Antibody Fv variants against a putative thioredoxin from leotiomyceta

The site on this putative thioredoxin from leotiomyceta posed a mixed chemical problem: exposed aromatic and aliphatic side chains lay among both basic and acidic residues, so a binder had to cover nonpolar surface while accommodating charges of either sign. All structures and outcomes described here were predicted by computation, and none was measured.

Target sequence: MSVETENAVLPPHIAHSHGPSTSDQALSTEKSQEALFARLTELVKEAPVTLFMKGTPKSPVCRFSRRIVRVLNDHKIMYSYFNVLSDEDVRVGLKAFGEWPTFPQLWVEGELVGGLDIVKEEFSSNPSFLNQHSREENTA

Starting Fv: VH: QVQLVQSGAEVKKPGASVKVSCKAFGYTFTDYIMHWVRQAPGQGLEWVGWIIPYDGDTNYAQKFQGRVTMTRDTSISTAYMELSRLRSDDTAVYYCARTENSSRYIDIWGQGTMVTVSS VL: DIQMTQSPSSVSASVGDRVTIACRASESIYRYLNWYQQRPGKAPQLLIYAASRLYSGVPSRFSGSGSGTDFTLTINSLQPEDFATYYCQQVYKLRRTFGGGTKLEIK

Modelled complex:
Amino acid sequence: MSVETENAVLPPHIAHSHGPSTSDQALSTEKSQEALFARLTELVKEAPVTLFMKGTPKSPVCRFSRRIVRVLNDHKIMYSYFNVLSDEDVRVGLKAFGEWPTFPQLWVEGELVGGLDIVKEEFSSNPSFLNQHSREENTA
Amino acid sequence: QVQLVQSGAEVKKPGASVKVSCKAFGYTFTDYIMHWVRQAPGQGLEWVGWIIPYDGDTNYAQKFQGRVTMTRDTSISTAYMELSRLRSDDTAVYYCARTENSSRYIDIWGQGTMVTVSS
Amino acid sequence: DIQMTQSPSSVSASVGDRVTIACRASESIYRYLNWYQQRPGKAPQLLIYAASRLYSGVPSRFSGSGSGTDFTLTINSLQPEDFATYYCQQVYKLRRTFGGGTKLEIK
Repeated sequence: MSVETENAVLPPHIAHSHGPSTSDQALSTEKSQEALFARLTELVKEAPVTLFMKGTPKSPVCRFSRRIVRVLNDHKIMYSYFNVLSDEDVRVGLKAFGEWPTFPQLWVEGELVGGLDIVKEEFSSNPSFLNQHSREENTA
Repeated sequence: QVQLVQSGAEVKKPGASVKVSCKAFGYTFTDYIMHWVRQAPGQGLEWVGWIIPYDGDTNYAQKFQGRVTMTRDTSISTAYMELSRLRSDDTAVYYCARTENSSRYIDIWGQGTMVTVSS
Repeated sequence: DIQMTQSPSSVSASVGDRVTIACRASESIYRYLNWYQQRPGKAPQLLIYAASRLYSGVPSRFSGSGSGTDFTLTINSLQPEDFATYYCQQVYKLRRTFGGGTKLEIK
């Protein structure tokens, strides 16, 4: 699964499905976990800002995913997204990988920022939060 | 209005199992993580684990791995904790407690369920 | 699991005093630290989250500080109702851990 871009001035990334998985195992073995974490490392670095969410920005499945989409859109942040309901390995694996048990999760430059509450707090306490990823007011 | 109501006190013998229930009132059950925390008499708080009612995912403290099972029934807004192979040092008050999915703090606790394990 | 060490285990103070309670994590937990108050015979209640954020309805005489491994809860101008046990909790890792508690006794 690749991420998709939202609020882009340029054409968004095309969402990609991974090919068929031959394993149902989430994080049940250490070797499977190492392979999954290597994949997750690449996934969280694929775009500068990635929202891992339930659903899509057009059709969020839960109220927390809907609310964080609203926050990002209100600040005109360019971001890619990944619907964790489309990939069980990613959904379960990201919880351990990021030490965050719920979605949405916002990842910036390959680092977990947090979920809805953290993102809202960052915007309120840091005027420059994500400014370099804003579509409209930040051309630097 | 918002509250967590737990099942009543239990007395068990060593080697038995206990299942404590926690029914949620006044909020959307699947929007919150449910924690279980215990407190032995005169002792501090000890985190047992959590369950995410939305999808059933769990995480347990290392010392309880293999002895604790957390489940839920979303149709009746109820979480359960089952602890097996009981020992006398499992005697404690067991609390359920909630955390909103978007946060990392417990805002509401149940009243507690005393579980006594004695021969 | 991350170990949380609270000190002191108990403290006696007078009404009006300033009391400081320490909590240390065995590894960095950044600011992912909560403080809870438990009055005798009651379930705990949240005081502070994210190391320094006051929960709604908590009196301003409570404050929290710190990041990384060392954290402090401060009660300014201690009141009679502050007689309780105080617990820190790390919420950085999925497996949460509490500190051992600090019992605050009013002289």

Residues are numbered sequentially along each chain, not by an antibody scheme. The prefixes H: and L: mark the binder's heavy and light chains, and unprefixed residues belong to the target. The starting Fv served as the initial running best.

The first design carried L:Leu94→Ile in CDR-L3. The leucine rested against the target loop of Glu99, Trp100 and Pro101 and shared a backbone hydrogen bond with Glu99. With this edit in place, the binder was predicted to underperform the running best by a wide margin. No reliable complex emerged. Isoleucine is equally hydrophobic but branches nearer the backbone, so the fit against this loop probably depended on shape.

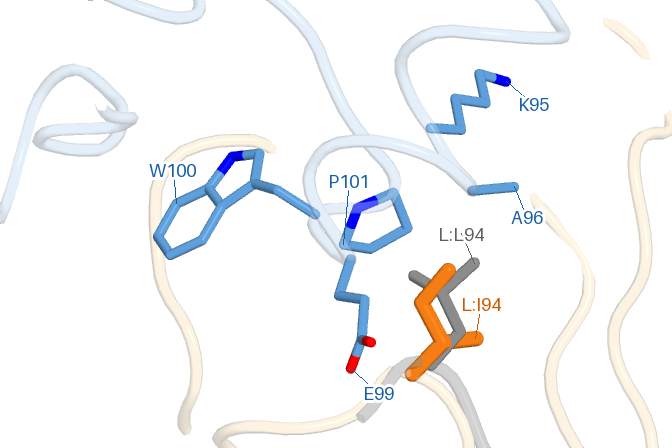
L:Leu94→Ile beside target Glu99, Trp100 and Pro101, with the old side chain gray, the new one orange and target residues blue. Throughout, dashed lines are the polar contacts of just the one model drawn; some don't hold up in repeat predictions, and the text doesn't count them.

The edit L:Tyr32→Trp enlarged a CDR-L1 ring that only grazed Val113. It was predicted to stabilize the complex and was carried forward. The tryptophan lay against Ile118, suggesting that the larger ring reached nonpolar surface on that target helix more readily.

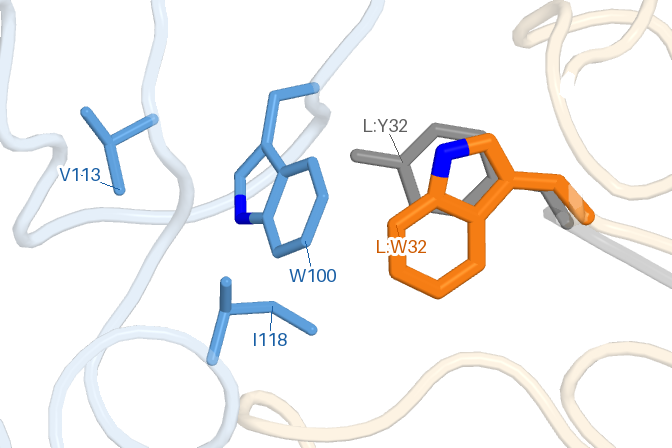
L:Tyr32→Trp with target Trp100, Val113 and Ile118.

In CDR-H1, H:Asp31→Gln replaced an aspartate that formed a salt bridge with Arg63 and also contacted Phe64. Predicted binding suffered greatly, and the binder could not be placed with confidence. Glutamine is longer and neutral, so loss of the charge pairing with Arg63 was a likely cause.

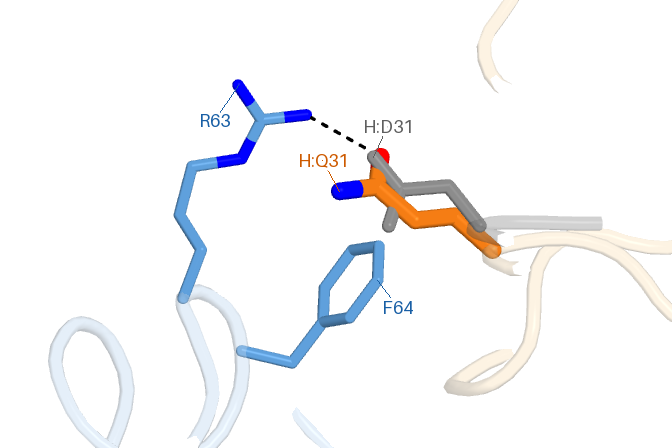
H:Asp31→Gln with target Arg63 and Phe64.

The edit H:Asn101→Ala shortened a CDR-H3 residue that sat against Phe64 and Thr102, with a backbone hydrogen bond to the latter. Relative to the running best, the modelled interaction was neither appreciably stronger nor weaker, and the edit was not kept. Alanine preserved these contacts, which implied that the side-chain amide contributed little.

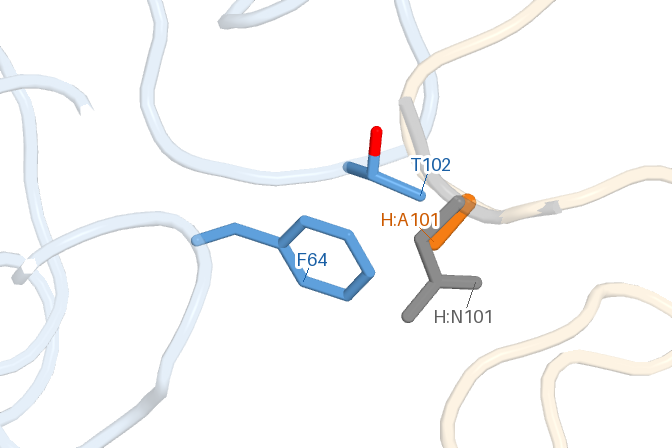
H:Asn101→Ala with target Phe64 and Thr102.

The next design combined H:Tyr54→Arg + L:Lys93→Tyr + L:Leu94→Met. The CDR-H2 tyrosine had leaned on Lys54, the lysine had formed a salt bridge with Glu99, and the leucine had covered the loop from Glu99 to Pro101. This variant was predicted to be a far weaker binder than the running best and gave no dependable binding geometry. A positive charge facing Lys54, a lost ion pair and altered loop packing were all plausible causes, but this design could not separate them.

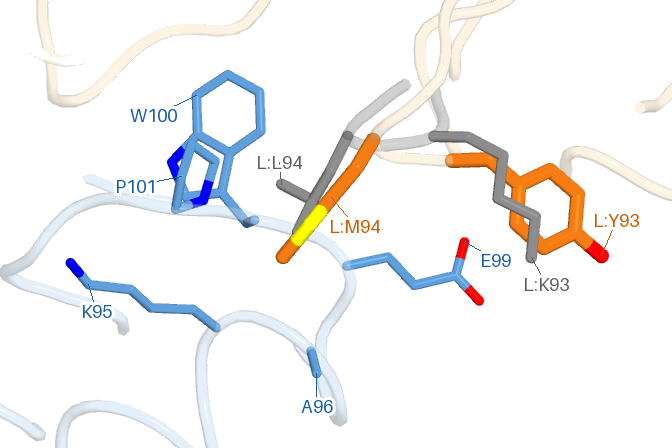
L:Lys93→Tyr + L:Leu94→Met with target Glu99, Trp100 and Pro101.

In CDR-H2, H:Ile52→Asn changed a side chain that touched Pro101. The computation suggested much poorer binding and left the binder's position uncertain. An amide of similar size was probably a poor substitute for hydrocarbon against the nonpolar proline ring.

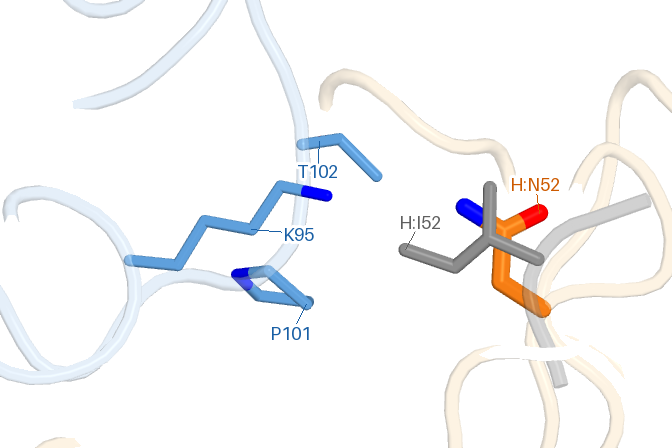
H:Ile52→Asn with target Lys95, Pro101 and Thr102.

Another design joined H:Trp50→Ile + H:Asn101→Thr + L:Arg31→Asn. In the running best, the tryptophan contacted Pro101, the asparagine met Phe64 and Thr102, and the CDR-L1 arginine formed a salt bridge with Glu121. With these edits in place, the binder was predicted to fall far short of the running best, and its new contacts could not be assigned. Reduced cover over Pro101, a branched residue beside Thr102 or the missing charge could each have contributed.

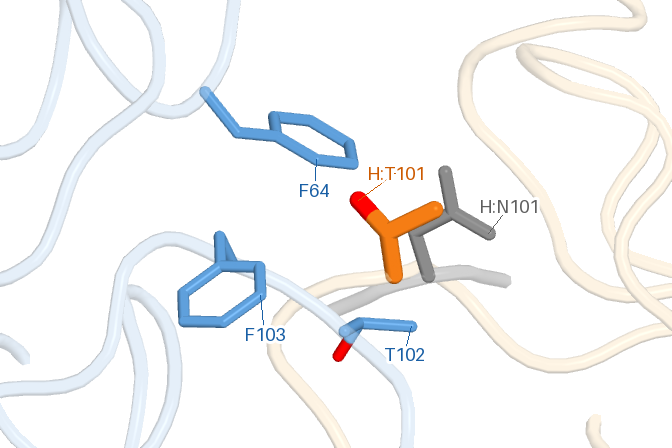
H:Asn101→Thr with target Phe64, Thr102 and Phe103.

The edit L:Lys93→Gly removed the CDR-L3 side chain that lay along Glu99 and paired with its charge. It was predicted to destabilize the complex severely, leaving no trustworthy bound arrangement. The lost salt bridge was a likely reason, consistent with the earlier design containing tyrosine here, although glycine may also have loosened the loop.

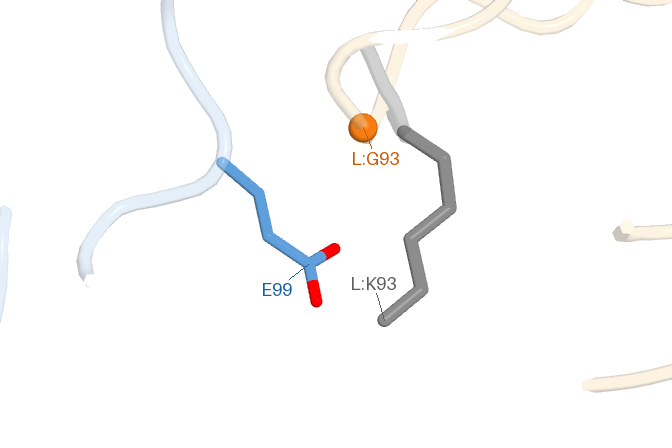
L:Lys93→Gly with target Glu99.

The edit H:Asn101→Gln lengthened the residue touching Phe64 and Thr102 by one methylene group. Modelled binding suffered. Glutamine retained the local contacts and the backbone hydrogen bond, but neighbouring H:Glu100 lost its salt bridge with Arg63. Since alanine had been tolerated, the extra bulk may have shifted CDR-H3.

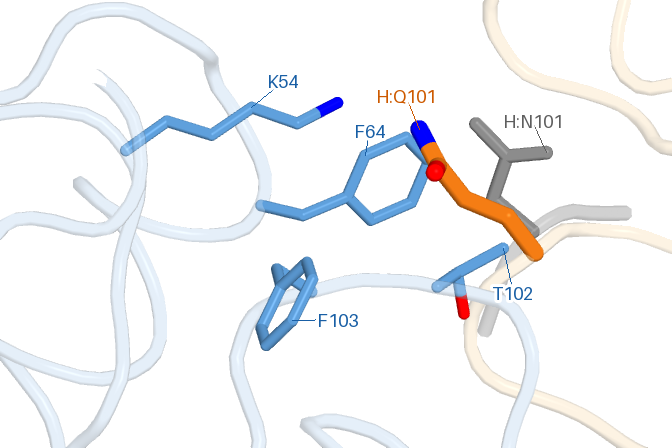
H:Asn101→Gln with target Lys54, Phe64, Thr102 and Phe103.

The edit H:Tyr54→Asp placed a small acid where the aromatic ring had rested on target Lys54. It made the predicted interaction stronger and joined L:Tyr32→Trp in the running best. The aspartate formed a salt bridge with Lys54. Charge complementarity probably explained the gain, a reading also compatible with the outcome of the combination that had put arginine here.

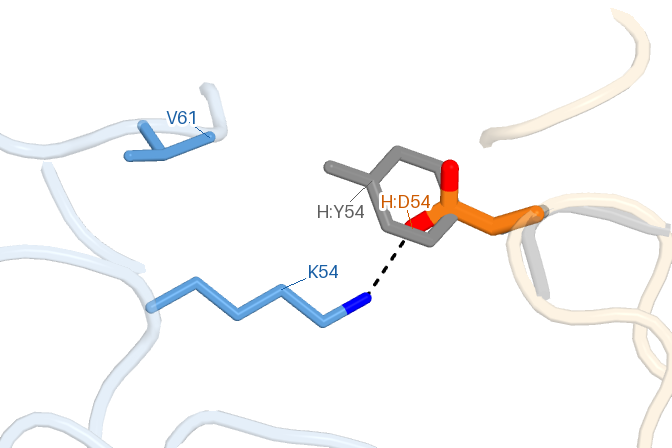
H:Tyr54→Asp with target Lys54 and Val61.

In CDR-L1, L:Tyr30→Lys altered a residue with no persistent contact to the target. The variant was predicted to bind about as well as the running best and was not retained. Lysine likewise found no lasting partner, so the position probably lay outside the working interface.

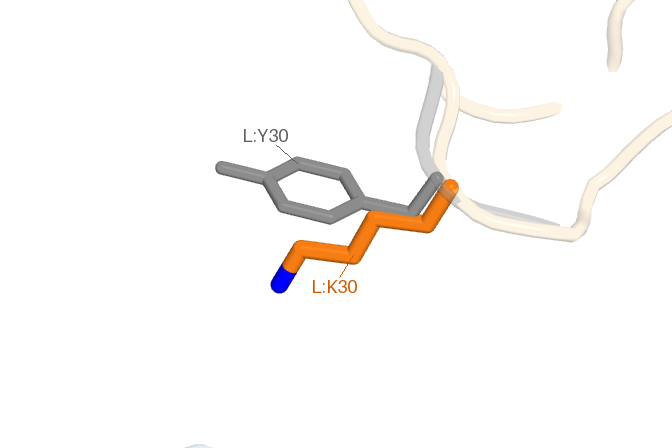
L:Tyr30→Lys, with no target residue near enough to be drawn.

The following design carried H:Asp55→Glu + H:Glu100→Ser + H:Arg104→Thr. The aspartate had formed salt bridges with Arg91 and Lys95. The glutamate had paired with Arg63 and touched Phe64, but also lay near the like charge of Asp117. The arginine had contacted Trp100 and hydrogen-bonded to the Glu99 backbone. The computation suggested essentially unchanged binding, and the running best stood.

H:Glu55 kept the existing salt bridges and also reached Lys54, H:Ser100 only brushed Phe64, and H:Thr104 stayed against Trp100 without the hydrogen bond. Elsewhere, the H:Ser102 backbone gained a hydrogen bond to that of Asp117, and L:Leu94 met Lys95. These additions and relief of the repulsion may have offset the losses.

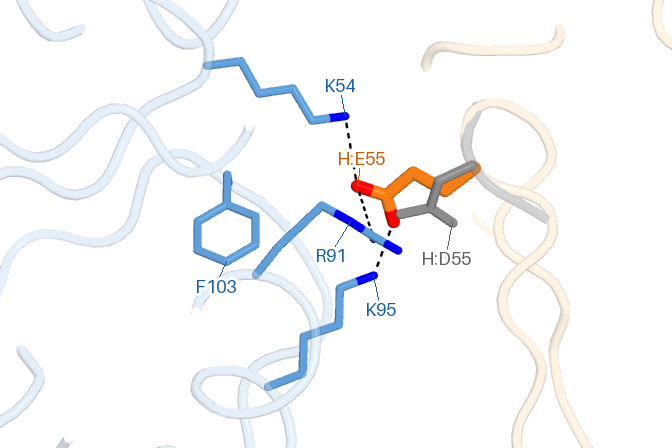
H:Asp55→Glu with target Lys54, Arg91 and Lys95.

The edit H:Arg104→Thr then appeared alone, again replacing the CDR-H3 arginine that engaged Trp100 and the Glu99 backbone. With it in place, the binder was predicted roughly to match the running best, which was retained. Threonine kept the Trp100 contact and lost the hydrogen bond, suggesting that this bond had little net value.

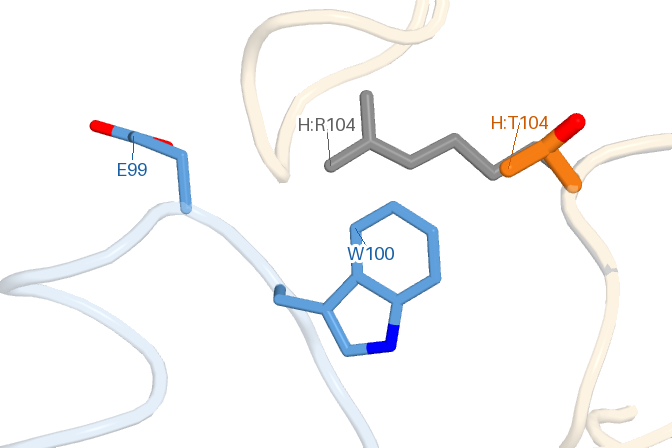
H:Arg104→Thr with target Glu99 and Trp100.

A further design combined H:Arg104→Thr + L:Trp32→Tyr + L:Tyr49→Arg. The arginine still engaged Glu99 and Trp100, the light-chain tryptophan by now touched both Trp100 and Ile118, and the framework tyrosine made only glancing contact with Glu121. Together the edits were predicted to stabilize the complex, and this design became the running best.

L:Arg49 formed a salt bridge with Glu121, the restored L:Tyr32 contacted both Trp100 and Ile118, and H:Thr104 remained on Trp100. The new ion pair was a plausible contributor, given that the threonine edit alone had been neutral and tryptophan had earlier been preferred to tyrosine. However, L:Tyr49→Arg was never examined alone, so the gain could be assigned only to the combination.

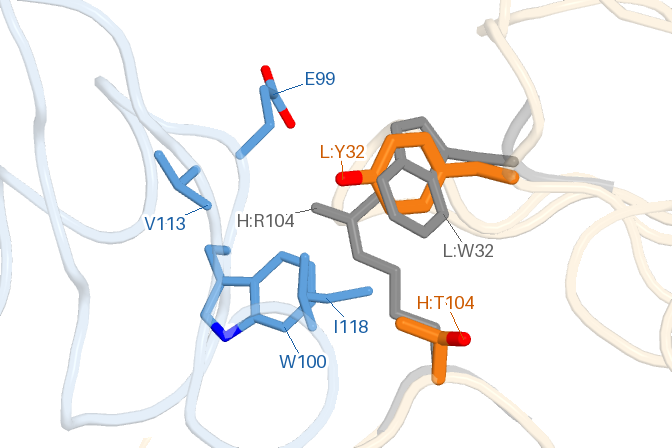
L:Trp32→Tyr + H:Arg104→Thr with target Glu99, Trp100, Val113 and Ile118.

This last design was the best overall, with a confidently modelled interface and far better predicted binding than the starting Fv. Its net edits were H:Tyr54→Asp + H:Arg104→Thr + L:Tyr49→Arg.

Final Fv: VH: QVQLVQSGAEVKKPGASVKVSCKAFGYTFTDYIMHWVRQAPGQGLEWVGWIIPDDGDTNYAQKFQGRVTMTRDTSISTAYMELSRLRSDDTAVYYCARTENSSTYIDIWGQGTMVTVSS VL: DIQMTQSPSSVSASVGDRVTIACRASESIYRYLNWYQQRPGKAPQLLIRAASRLYSGVPSRFSGSGSGTDFTLTINSLQPEDFATYYCQQVYKLRRTFGGGTKLEIK

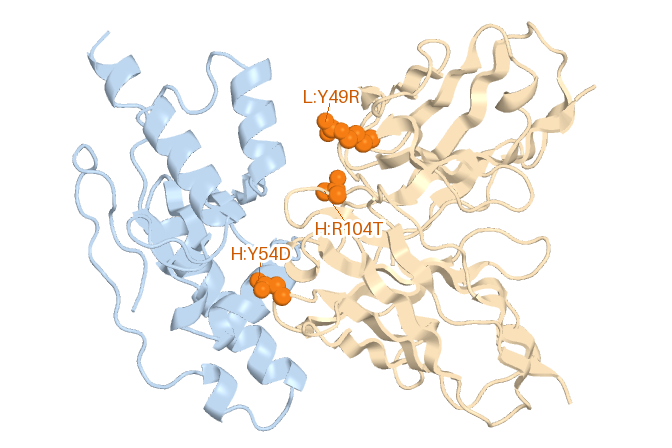
The whole final complex, with the target pale blue, the binder pale orange and side chains that differ from the start as orange spheres.

Overall, the predictions favored closely fitted nonpolar side chains around the target loop at Pro101, supplied by H:Ile33, H:Trp50, H:Ile52 and L:Leu94, with single edits supporting the last two. Around this core they favored complementary charges: acids at H:31 for Arg63 and H:54 for Lys54, and lysine at L:93 for Glu99. The best model also paired acids at H:55 and H:57 with Arg91 and Lys95, and arginine at L:49 with Glu121, although the individual value of these charges was not established. An aromatic ring at L:32 suited Trp100 and Ile118, alanine or asparagine suited H:101, and L:30 and H:104 tolerated the edits tried. The predictions argued against removing the charge at H:31 or L:93, making H:52 polar, moving the branch point at L:94 or lengthening H:101.